Side-chain swaps in a nanobody against an eL8-family protein

The target was a ribosomal protein eL8/eL30/eS12/Gadd45 domain-containing protein from Bacillota, modelled with this sequence: MINQTTKILQLLGLIRRAGQLVTGEGDVIKAMQQQQTRLVFLAADAGAATQKKFRDKANTYQVTLCEDFTRLELSQALGQSRSSVAITQAGFTKKLLQLLEQTN

The binder was a nanobody, which started as: QVQLVESGGGVVQPGRSLRLSCAASGFTLSRYNIGWYRQAPGKQRELVARIITQIDDTNYADSVKGRFTISRDNSKNTMYLQMNSLKPEDTAVYYCAAFSAHYRRNSKEHWGQGTQVTVSS

The predicted pose of the binder on its target:
């Protein structure tokens, strides 16, 4: 299925090359706290404590959290090993959310 | 208990208007993506209108663009569908739905019971 999942991962790669995302758990959490992001991806296979932390933070700061992609998928899309990603540009966020909604 | 309840359906003549309401209880509607769906007899349920809450982005089925408007009032925990210029092909059971804005397996979704809209001359 060359579909919305593939389009989302390809777009993540584009966003990274454009410099419009941050990675690293601490930097992603800081971006949520500082209202620099409205959309965060967390690896589906992250540990339970990490999942709880991100879910609590996303709820507190009203950030959309996507847990649909594994660490492997996120890392391959970004070209480096990453388990969390915050999108920092509004236009890319809108496009990603539109694609995510289509997979429902 | 968690619930969505539609109201405002009925029988109307072509060209008339109806406003559907959907009251949410047991959860906060403003934290969800919301939408209206409809199902005509013998057909699959189809999207009519939805809002992606985080970006306040609306999307409409092509068949209702310019005639229908989705909205919500967060102070009343209620969503609405204003249906203008109704046509016989709009005849269906209309459902409101709310989907968790978190994208993960087994995300919570809530559906109303449905309200009948019949457009006939």
């Amino acid at each position: 299925m060359i579909n919305q999942t593939t389009k989302i991962l390809q777009l993540l790669g584009l966003i990274r090359r454009a410099g419009q995302l941050v990675t690293g758990e601490g930097d992603v959490i800081k971006a949520m706290q500082q209202q620099q992001t409205r959309l965060v991806f967390l690896a589906a296979d992250a540990g339970a404590a990490t999942q709880k932390k991100f879910r609590d933070k996303a709820n507190t700061y009203q950030v959309t959290l996507c847990e649909d992609f594994t660490r492997l998928e996120l890392s391959q899309a970004l070209g480096q090993s990453r388990s969390s990603v915050a999108i920092t540009q509004a236009g890319f966020t809108k496009k990603l959310l539109q694609l995510l909604e289509q997979t429902n | 208990q968690v619930q969505l309840v539609e109201s405002g359906g009925g029988v109307v003549q072509p060209g008339r208007s109806l406003r559907l309401s959907c009251a949410a209880s047991g959860f906060t509607l403003s934290r969800y993506n919301i939408g209206w769906y409809r199902q005509a007899p013998g057909k699959q349920r189809e999207l009519v209108a939805r809002i992606i809450t985080q970006i306040d982005d609306t999307n409409y089925a092509d068949s209702v663009k310019g005639r229908f408007t989705i909205s919500r009032d967060n102070s009343k925990n209620t969503m609405y569908l204003q249906m203008n210029s109704l046509k016989p092909e709009d005849t269906a059971v209309y459902y409101c739905a709310a989907f968790s804005a978190h994208y993960r397996r087994n995300s919570k979704e809530h559906w109303g019971q449905g309200t009948q809209v019949t457009v006939s001359s």

The site combined a strand, T64 to C66, with a helical face carrying K94, L97, Q98, L100 and E101. Around them lay the target's R55 and N59, also helical, and loop residues including R38, Q62, E67, D68 and N104. Numbering runs sequentially along each chain and follows no antibody scheme. All structures here were computed, and every verdict on binding was a prediction from a modelled interface, not a measurement. Each variant was built on the best design so far, called the parent, and compared with it.

The first variant carried F99R, in the binder's CDR3, and it came out far ahead in the prediction. The phenylalanine had made no lasting contact with the target, whereas the arginine formed a salt bridge with target E101. A long, positively charged side chain apparently put an idle position within reach of an acidic partner. This variant became the parent.

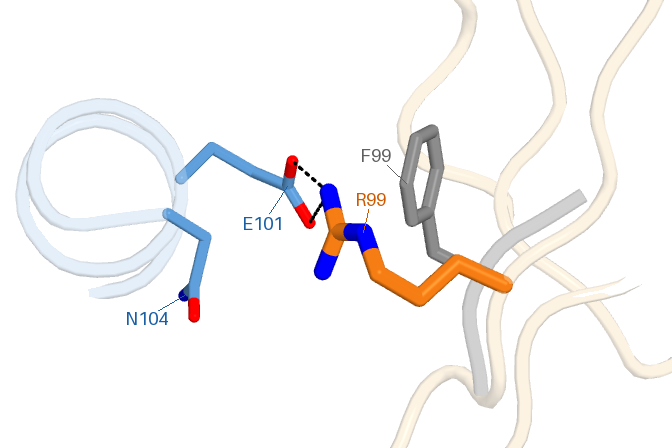
F99R beside target E101 and N104, with the old side chain in gray, the new one in orange and the target's residues in blue. These views use one predicted model apiece and draw its polar contacts as dashes; the text follows the consensus of the predictions, so the two can differ.

Further along CDR3 came H102N, and predicted affinity was higher. The histidine had rested against target T64 and L65 and hydrogen-bonded to the L65 backbone. Asparagine kept that bond and the packing on L65, but let go of T64. The smaller amide may have fitted more comfortably beside the strand, although no new contact accounted for the gain. The swap was carried forward.

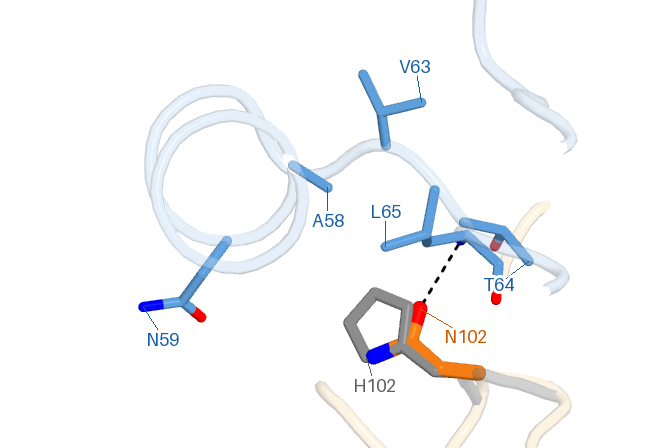
H102N with target A58, N59, V63, T64 and L65.

In CDR2, the swap Q54V was expected to hurt. The glutamine had hydrogen-bonded to target T64 and to the backbone of R38 and Q62, while lying against R38 and L97. Valine kept only the packing on R38. Elsewhere, binder A101 gained a backbone hydrogen bond to target T64, and binder R99 lost its salt bridge. The likely problem was that a short hydrocarbon could not replace the amide's hydrogen bonds, and the parent stayed as it was.

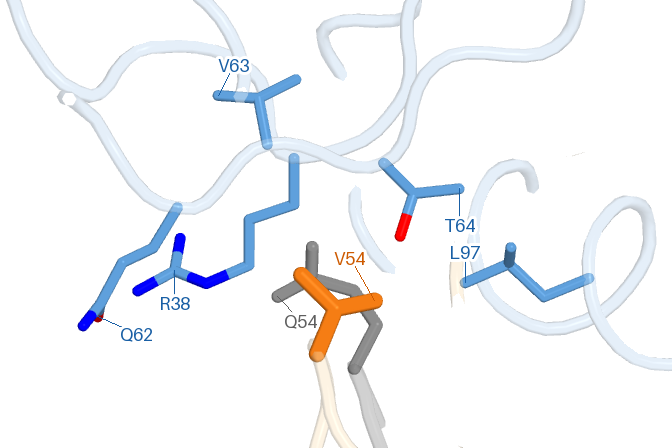
Q54V among target R38, Q62, V63, T64 and L97.

For R50L, also in CDR2, the predicted effect was strongly negative. The arginine had held target E101 through a salt bridge, packing and a hydrogen bond to its backbone. Leucine offered packing alone. Binder R99 also lost its bridge to that glutamate, and binder Q54 its bond to target T64, suggesting that the swap disturbed a wider polar network. R50 was kept.

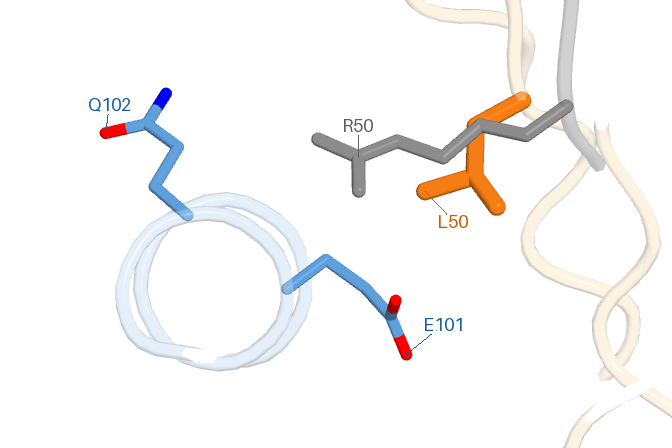
R50L next to target E101 and Q102.

The next variant paired I52M in CDR2 with R104D in CDR3, and it came out behind in the prediction. Methionine covered the same target residues as isoleucine had, L97, Q98 and E101. The aspartate gained a backbone hydrogen bond to target D68, as did binder R105, but it put a negative charge beside target E67, where arginine had made a salt bridge. Binder R31 also lost its bond to target N59, and binder Q54 its hold on target R38. Charge repulsion was a plausible cause, though neither swap was tested alone. Both were dropped.

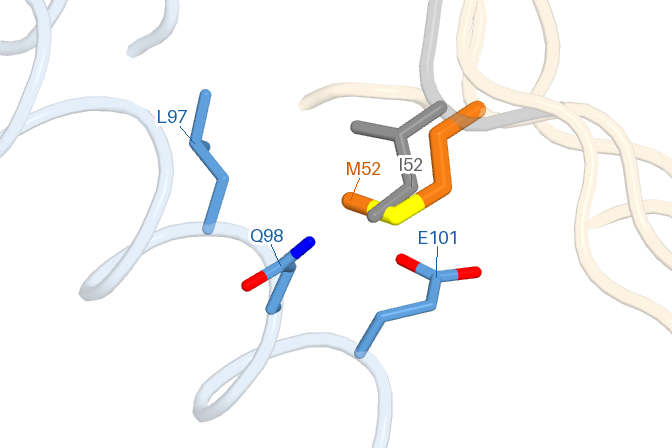
I52M against target L97, Q98 and E101.

With R31K, in CDR1, predicted affinity was lower. The arginine had hydrogen-bonded to both the side chain and the backbone of target N59, while lysine settled on no partner. Keeping the positive charge was evidently not enough to keep those bonds, and the parent retained R31.

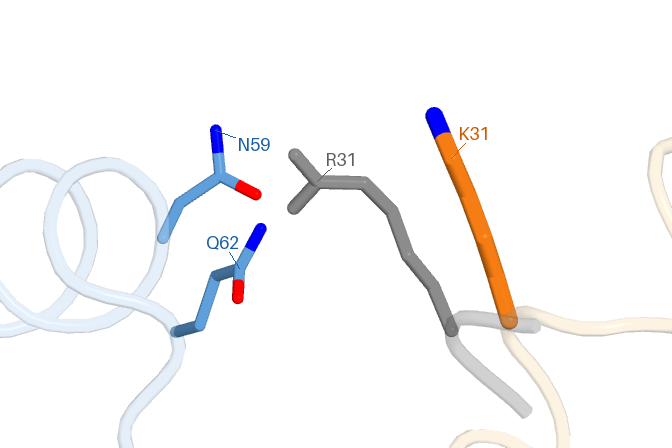
R31K near target N59 and Q62.

R105K and S107R were then made together in CDR3, and the predicted effect was large and positive. Binder position 105 only grazed target D68, whether it held arginine or lysine. At 107, where serine had had no stable contact, arginine formed a salt bridge with target E101 and lay against target N104. Binder R99 gained a hydrogen bond to the backbone of that same asparagine, and binder R104 a backbone bond to target D68, although binder R50 stopped packing against the glutamate. The contacts pointed to added positive charge near target E101 as the reason, but the credit belonged to the pair. Both swaps entered the parent.

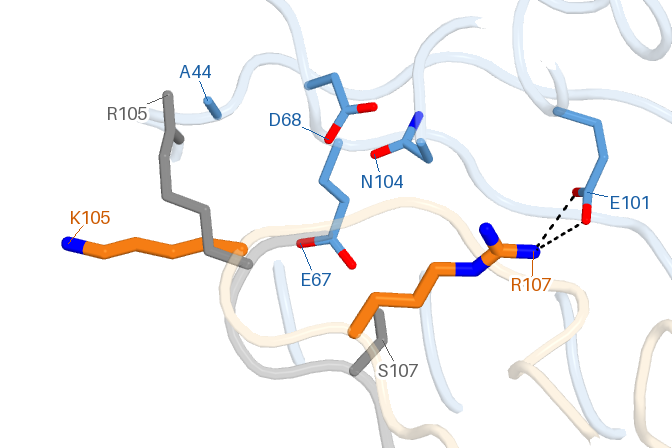
S107R and R105K with target A44, E67, D68, E101 and N104.

On this new parent, R99N fell far behind in the prediction. The arginine's salt bridge with target E101 and its bond to the backbone of target N104 both disappeared, and binder N102 no longer packed against target L65. Asparagine was polar, but presumably too short to reach these partners, and it had no charge to offer. The swap was set aside.

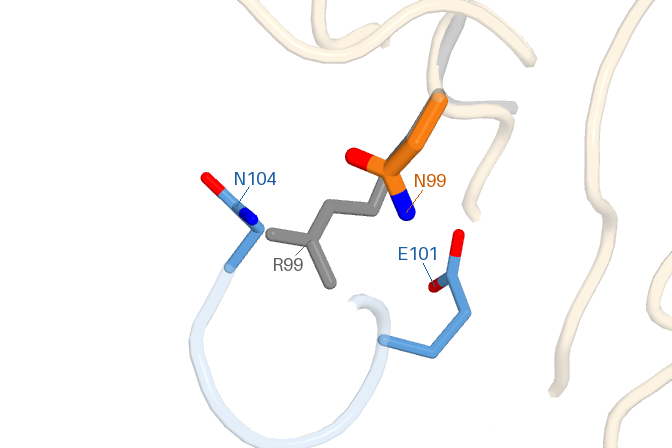
R99N beside target E101 and N104.

Leucine at the same position, R99L, was expected to hurt. It only brushed target E101 and made neither of the arginine's polar contacts, although binder R50 regained its packing on the glutamate. Light nonpolar contact seemed a poor substitute for a charge pair, so R99 stayed.

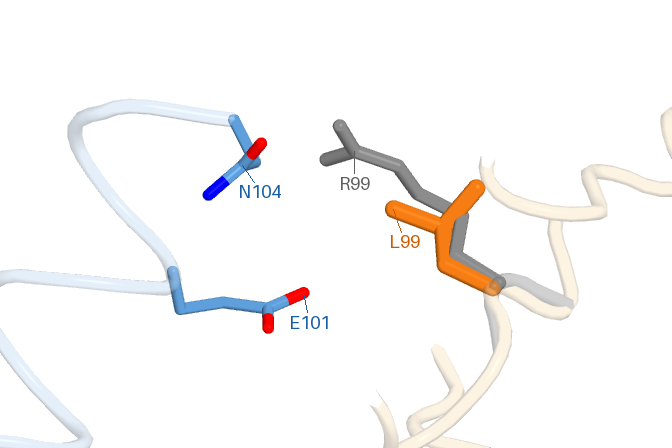
R99L beside target E101 and N104.

Combining R31K in CDR1 with Q54L in CDR2 lowered predicted affinity. Lysine again gave up the bond to target N59. Leucine, like valine before it, leaned on target R38 but lost the packing on L97 and the hydrogen bonds to R38, Q62 and T64. That fitted a need for a polar side chain at binder position 54, but R31K had been unfavorable by itself, so the cost could not be divided between them. Neither was kept.

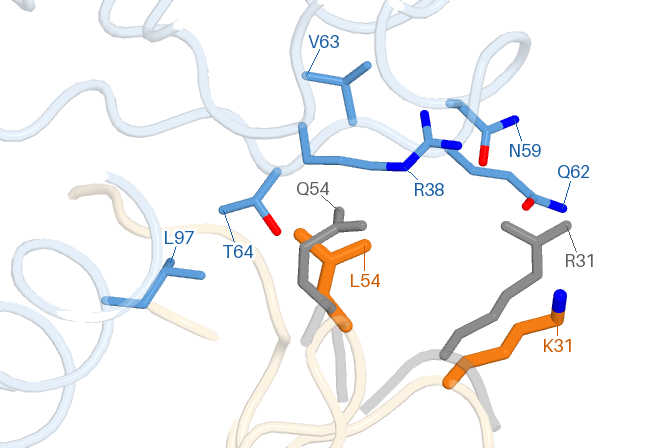
Q54L and R31K with target R38, N59, Q62, V63, T64 and L97.

Back in CDR3, R99I gave a much lower predicted affinity. Isoleucine made no persistent contact with the target. Binder Y103 picked up packing on target L97, while binder N33 lost its packing on target E101. Like asparagine and leucine, isoleucine lacked the charge and reach that seemed to matter here, though the contacts did not clearly explain why leucine had cost less. The parent was unchanged.

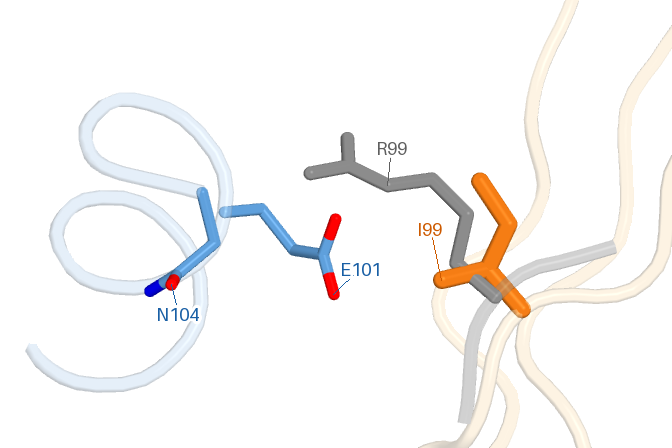
R99I beside target E101 and N104.

The CDR1 swap R31N left the prediction about level. The hydrogen bond to target N59 was lost, and asparagine put nothing in its place. That bond therefore looked dispensable in this parent, and its loss alone was a doubtful explanation for the earlier lysine result. With nothing gained, R31 remained.

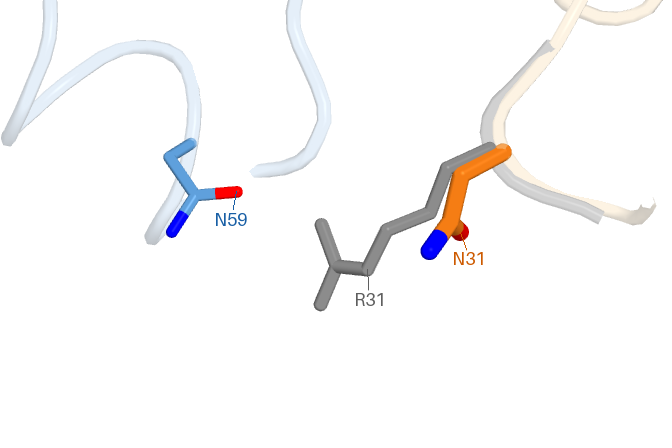
R31N near target N59.

Y103H, in CDR3, had a negative predicted effect. The tyrosine had spanned the site, pairing its backbone with that of target L65 and E67, while packing against target T64, C66, L100, E101 and N104 and hydrogen-bonding to E101. Histidine preserved the backbone pairing but packed only on C66 and L100, and binder R107 came away from target N104. The smaller ring probably could not fill the space between strand and helix as well, and it lacked the tyrosine's hydroxyl. Y103 was retained.

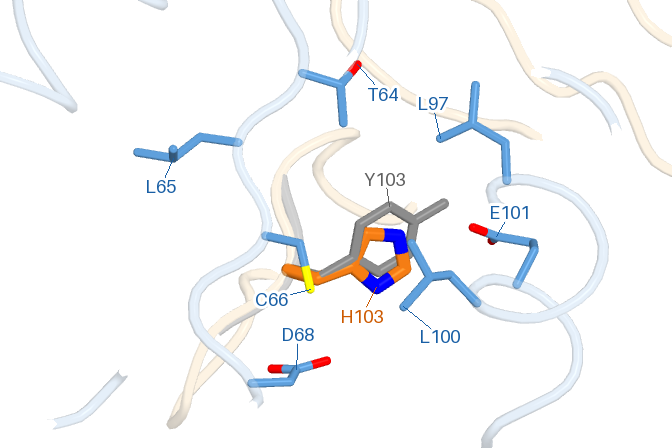
Y103H among target T64, L65, C66, D68, L97, L100 and E101.

One position along the binder, R104K made little difference to predicted affinity. Lysine kept the backbone hydrogen bond to target D68 and still sat near the like charge of target R55, but it lost the salt bridge with E67 and the packing on R55 and E67. Those side-chain contacts apparently added little overall. In hindsight, if aspartate had been the trouble at this position, repulsion was a likelier reason than the missing bridge. The parent kept its arginine.

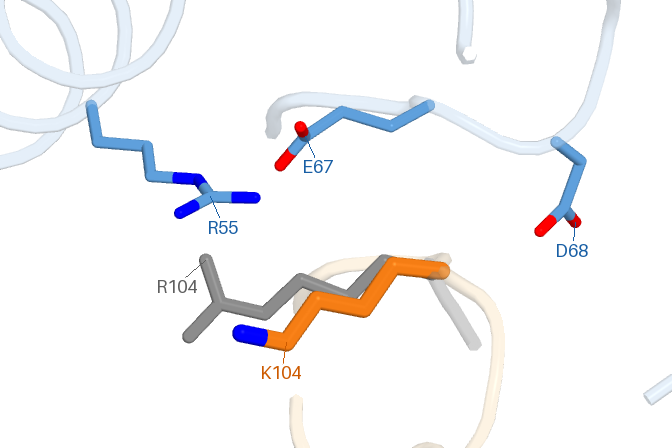
R104K with target R55, E67 and D68.

A variant joining N33Y in CDR1 to K105N in CDR3 came out far behind in the prediction. Binder N33 had hydrogen-bonded to target E101 and packed against it. Tyrosine instead bonded to the backbone of target L97 and spread over L97, L100 and E101, while binder N105 made a backbone bond to target D68. The whole nanobody shifted. Its S30 gained a bond to target Q62, and its R31 settled against target A58 and N59. Meanwhile, binder D57 lost its salt bridge with target K94, and binder Q54 and R99 lost their bonds to the target backbone at R38 and N104, respectively. The bulky ring may have pushed the binder out of place, but its effect was not isolated. Neither swap was carried forward.

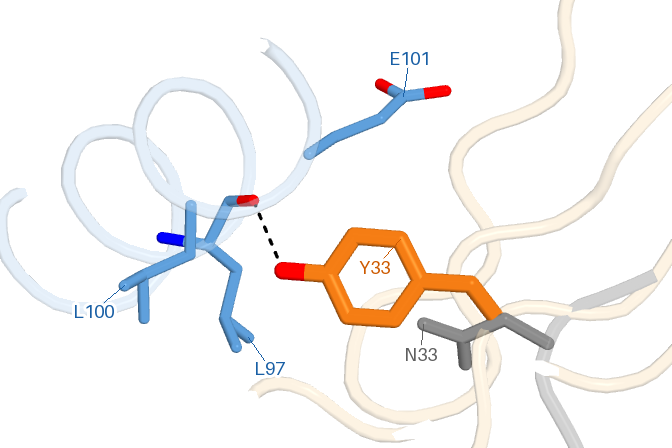
N33Y against target L97, L100 and E101.

Together, I55K in CDR2 and R99Q in CDR3 were expected to hurt badly. In the parent, binder I55 had nestled against target K94 and L97, and binder R99 had engaged target E101 and N104. The variant could not be placed reliably on the target, so its contacts were unknown. A lysine beside target K94 might have been repelled, and glutamine removed a charge that other variants had favored, but these remained inferences. The parent stood.

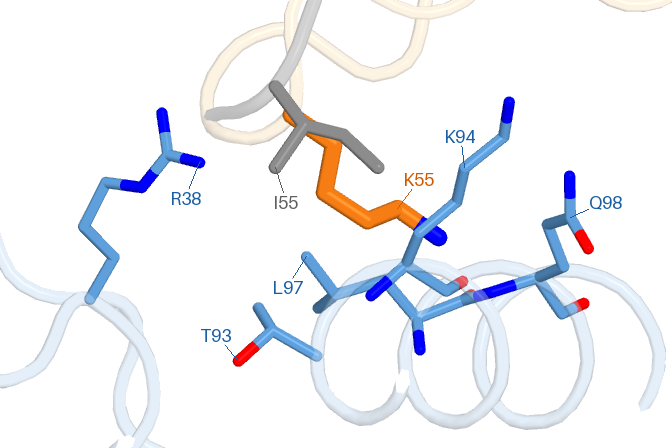
I55K, with the variant laid onto the parent's pose, near target R38, T93, K94, L97 and Q98.

With R31T in CDR1, the predicted effect was roughly neutral, and the swap was not adopted. Threonine lost the bond to target N59 and found no other steady partner. Asparagine, threonine and lysine had thus all given up the same contact, and the contacts did not explain why only lysine, tested alone on an earlier parent, had fallen behind.

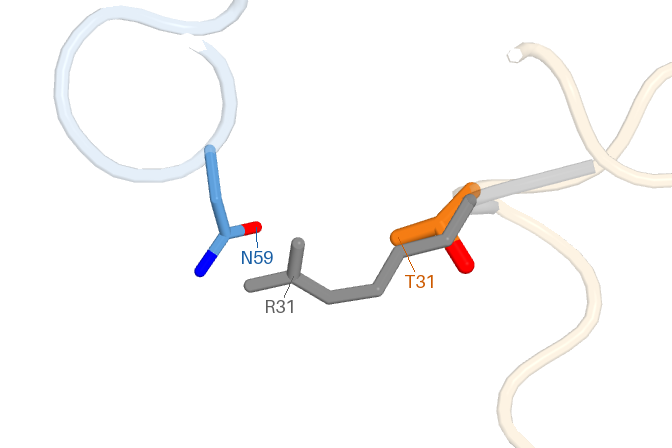
R31T near target N59.

The best design overall carried F99R, H102N, R105K and S107R. It came out far ahead of the start in the prediction, with a confidently modelled interface, and its sequence was: QVQLVESGGGVVQPGRSLRLSCAASGFTLSRYNIGWYRQAPGKQRELVARIITQIDDTNYADSVKGRFTISRDNSKNTMYLQMNSLKPEDTAVYYCAARSANYRKNRKEHWGQGTQVTVSS

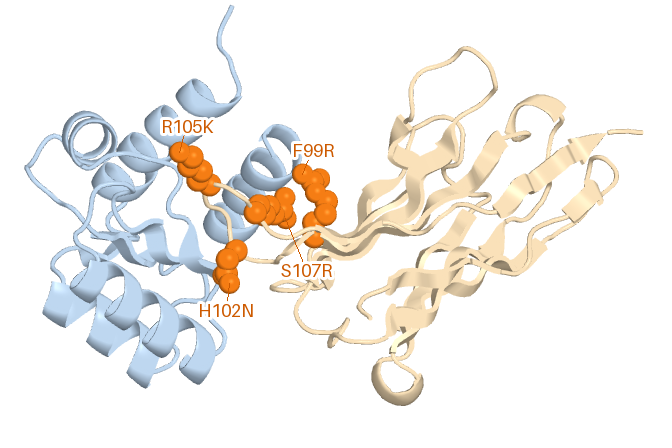
The whole final complex, with the target in pale blue, the binder in pale orange and the side chains that differ from the start as orange spheres.

What, then, did this target want from a binder? Above all, the predictions favored long, positively charged side chains around target E101. Arginine at binder position 99 beat every alternative tried, and arginine at 107 joined it as part of a favorable pair with K105. Arginine at 50 was strongly preferred to leucine in an earlier parent, though it was not among the final design's steady contacts.

Along the target's strand, the predictions favored asparagine over histidine at binder position 102, and a large aromatic tyrosine at 103 that paired its backbone with the target's while reaching the helix. In CDR2 they favored a hydrogen-bonding glutamine at 54. Binder I52 and I55 supplied nonpolar packing around target L97, and binder D57 paired with target K94, although none of these was tested alone.

Binder position 31 tolerated asparagine or threonine but not lysine, and 104 accepted either arginine or lysine. The predictions argued against uncharged residues at 99, aliphatic replacements at 50 or 54, and a smaller ring at 103. Less certainly, because the evidence came from paired swaps, they also argued against bulk at binder position 33, an acid facing target E67 and a lysine facing target K94.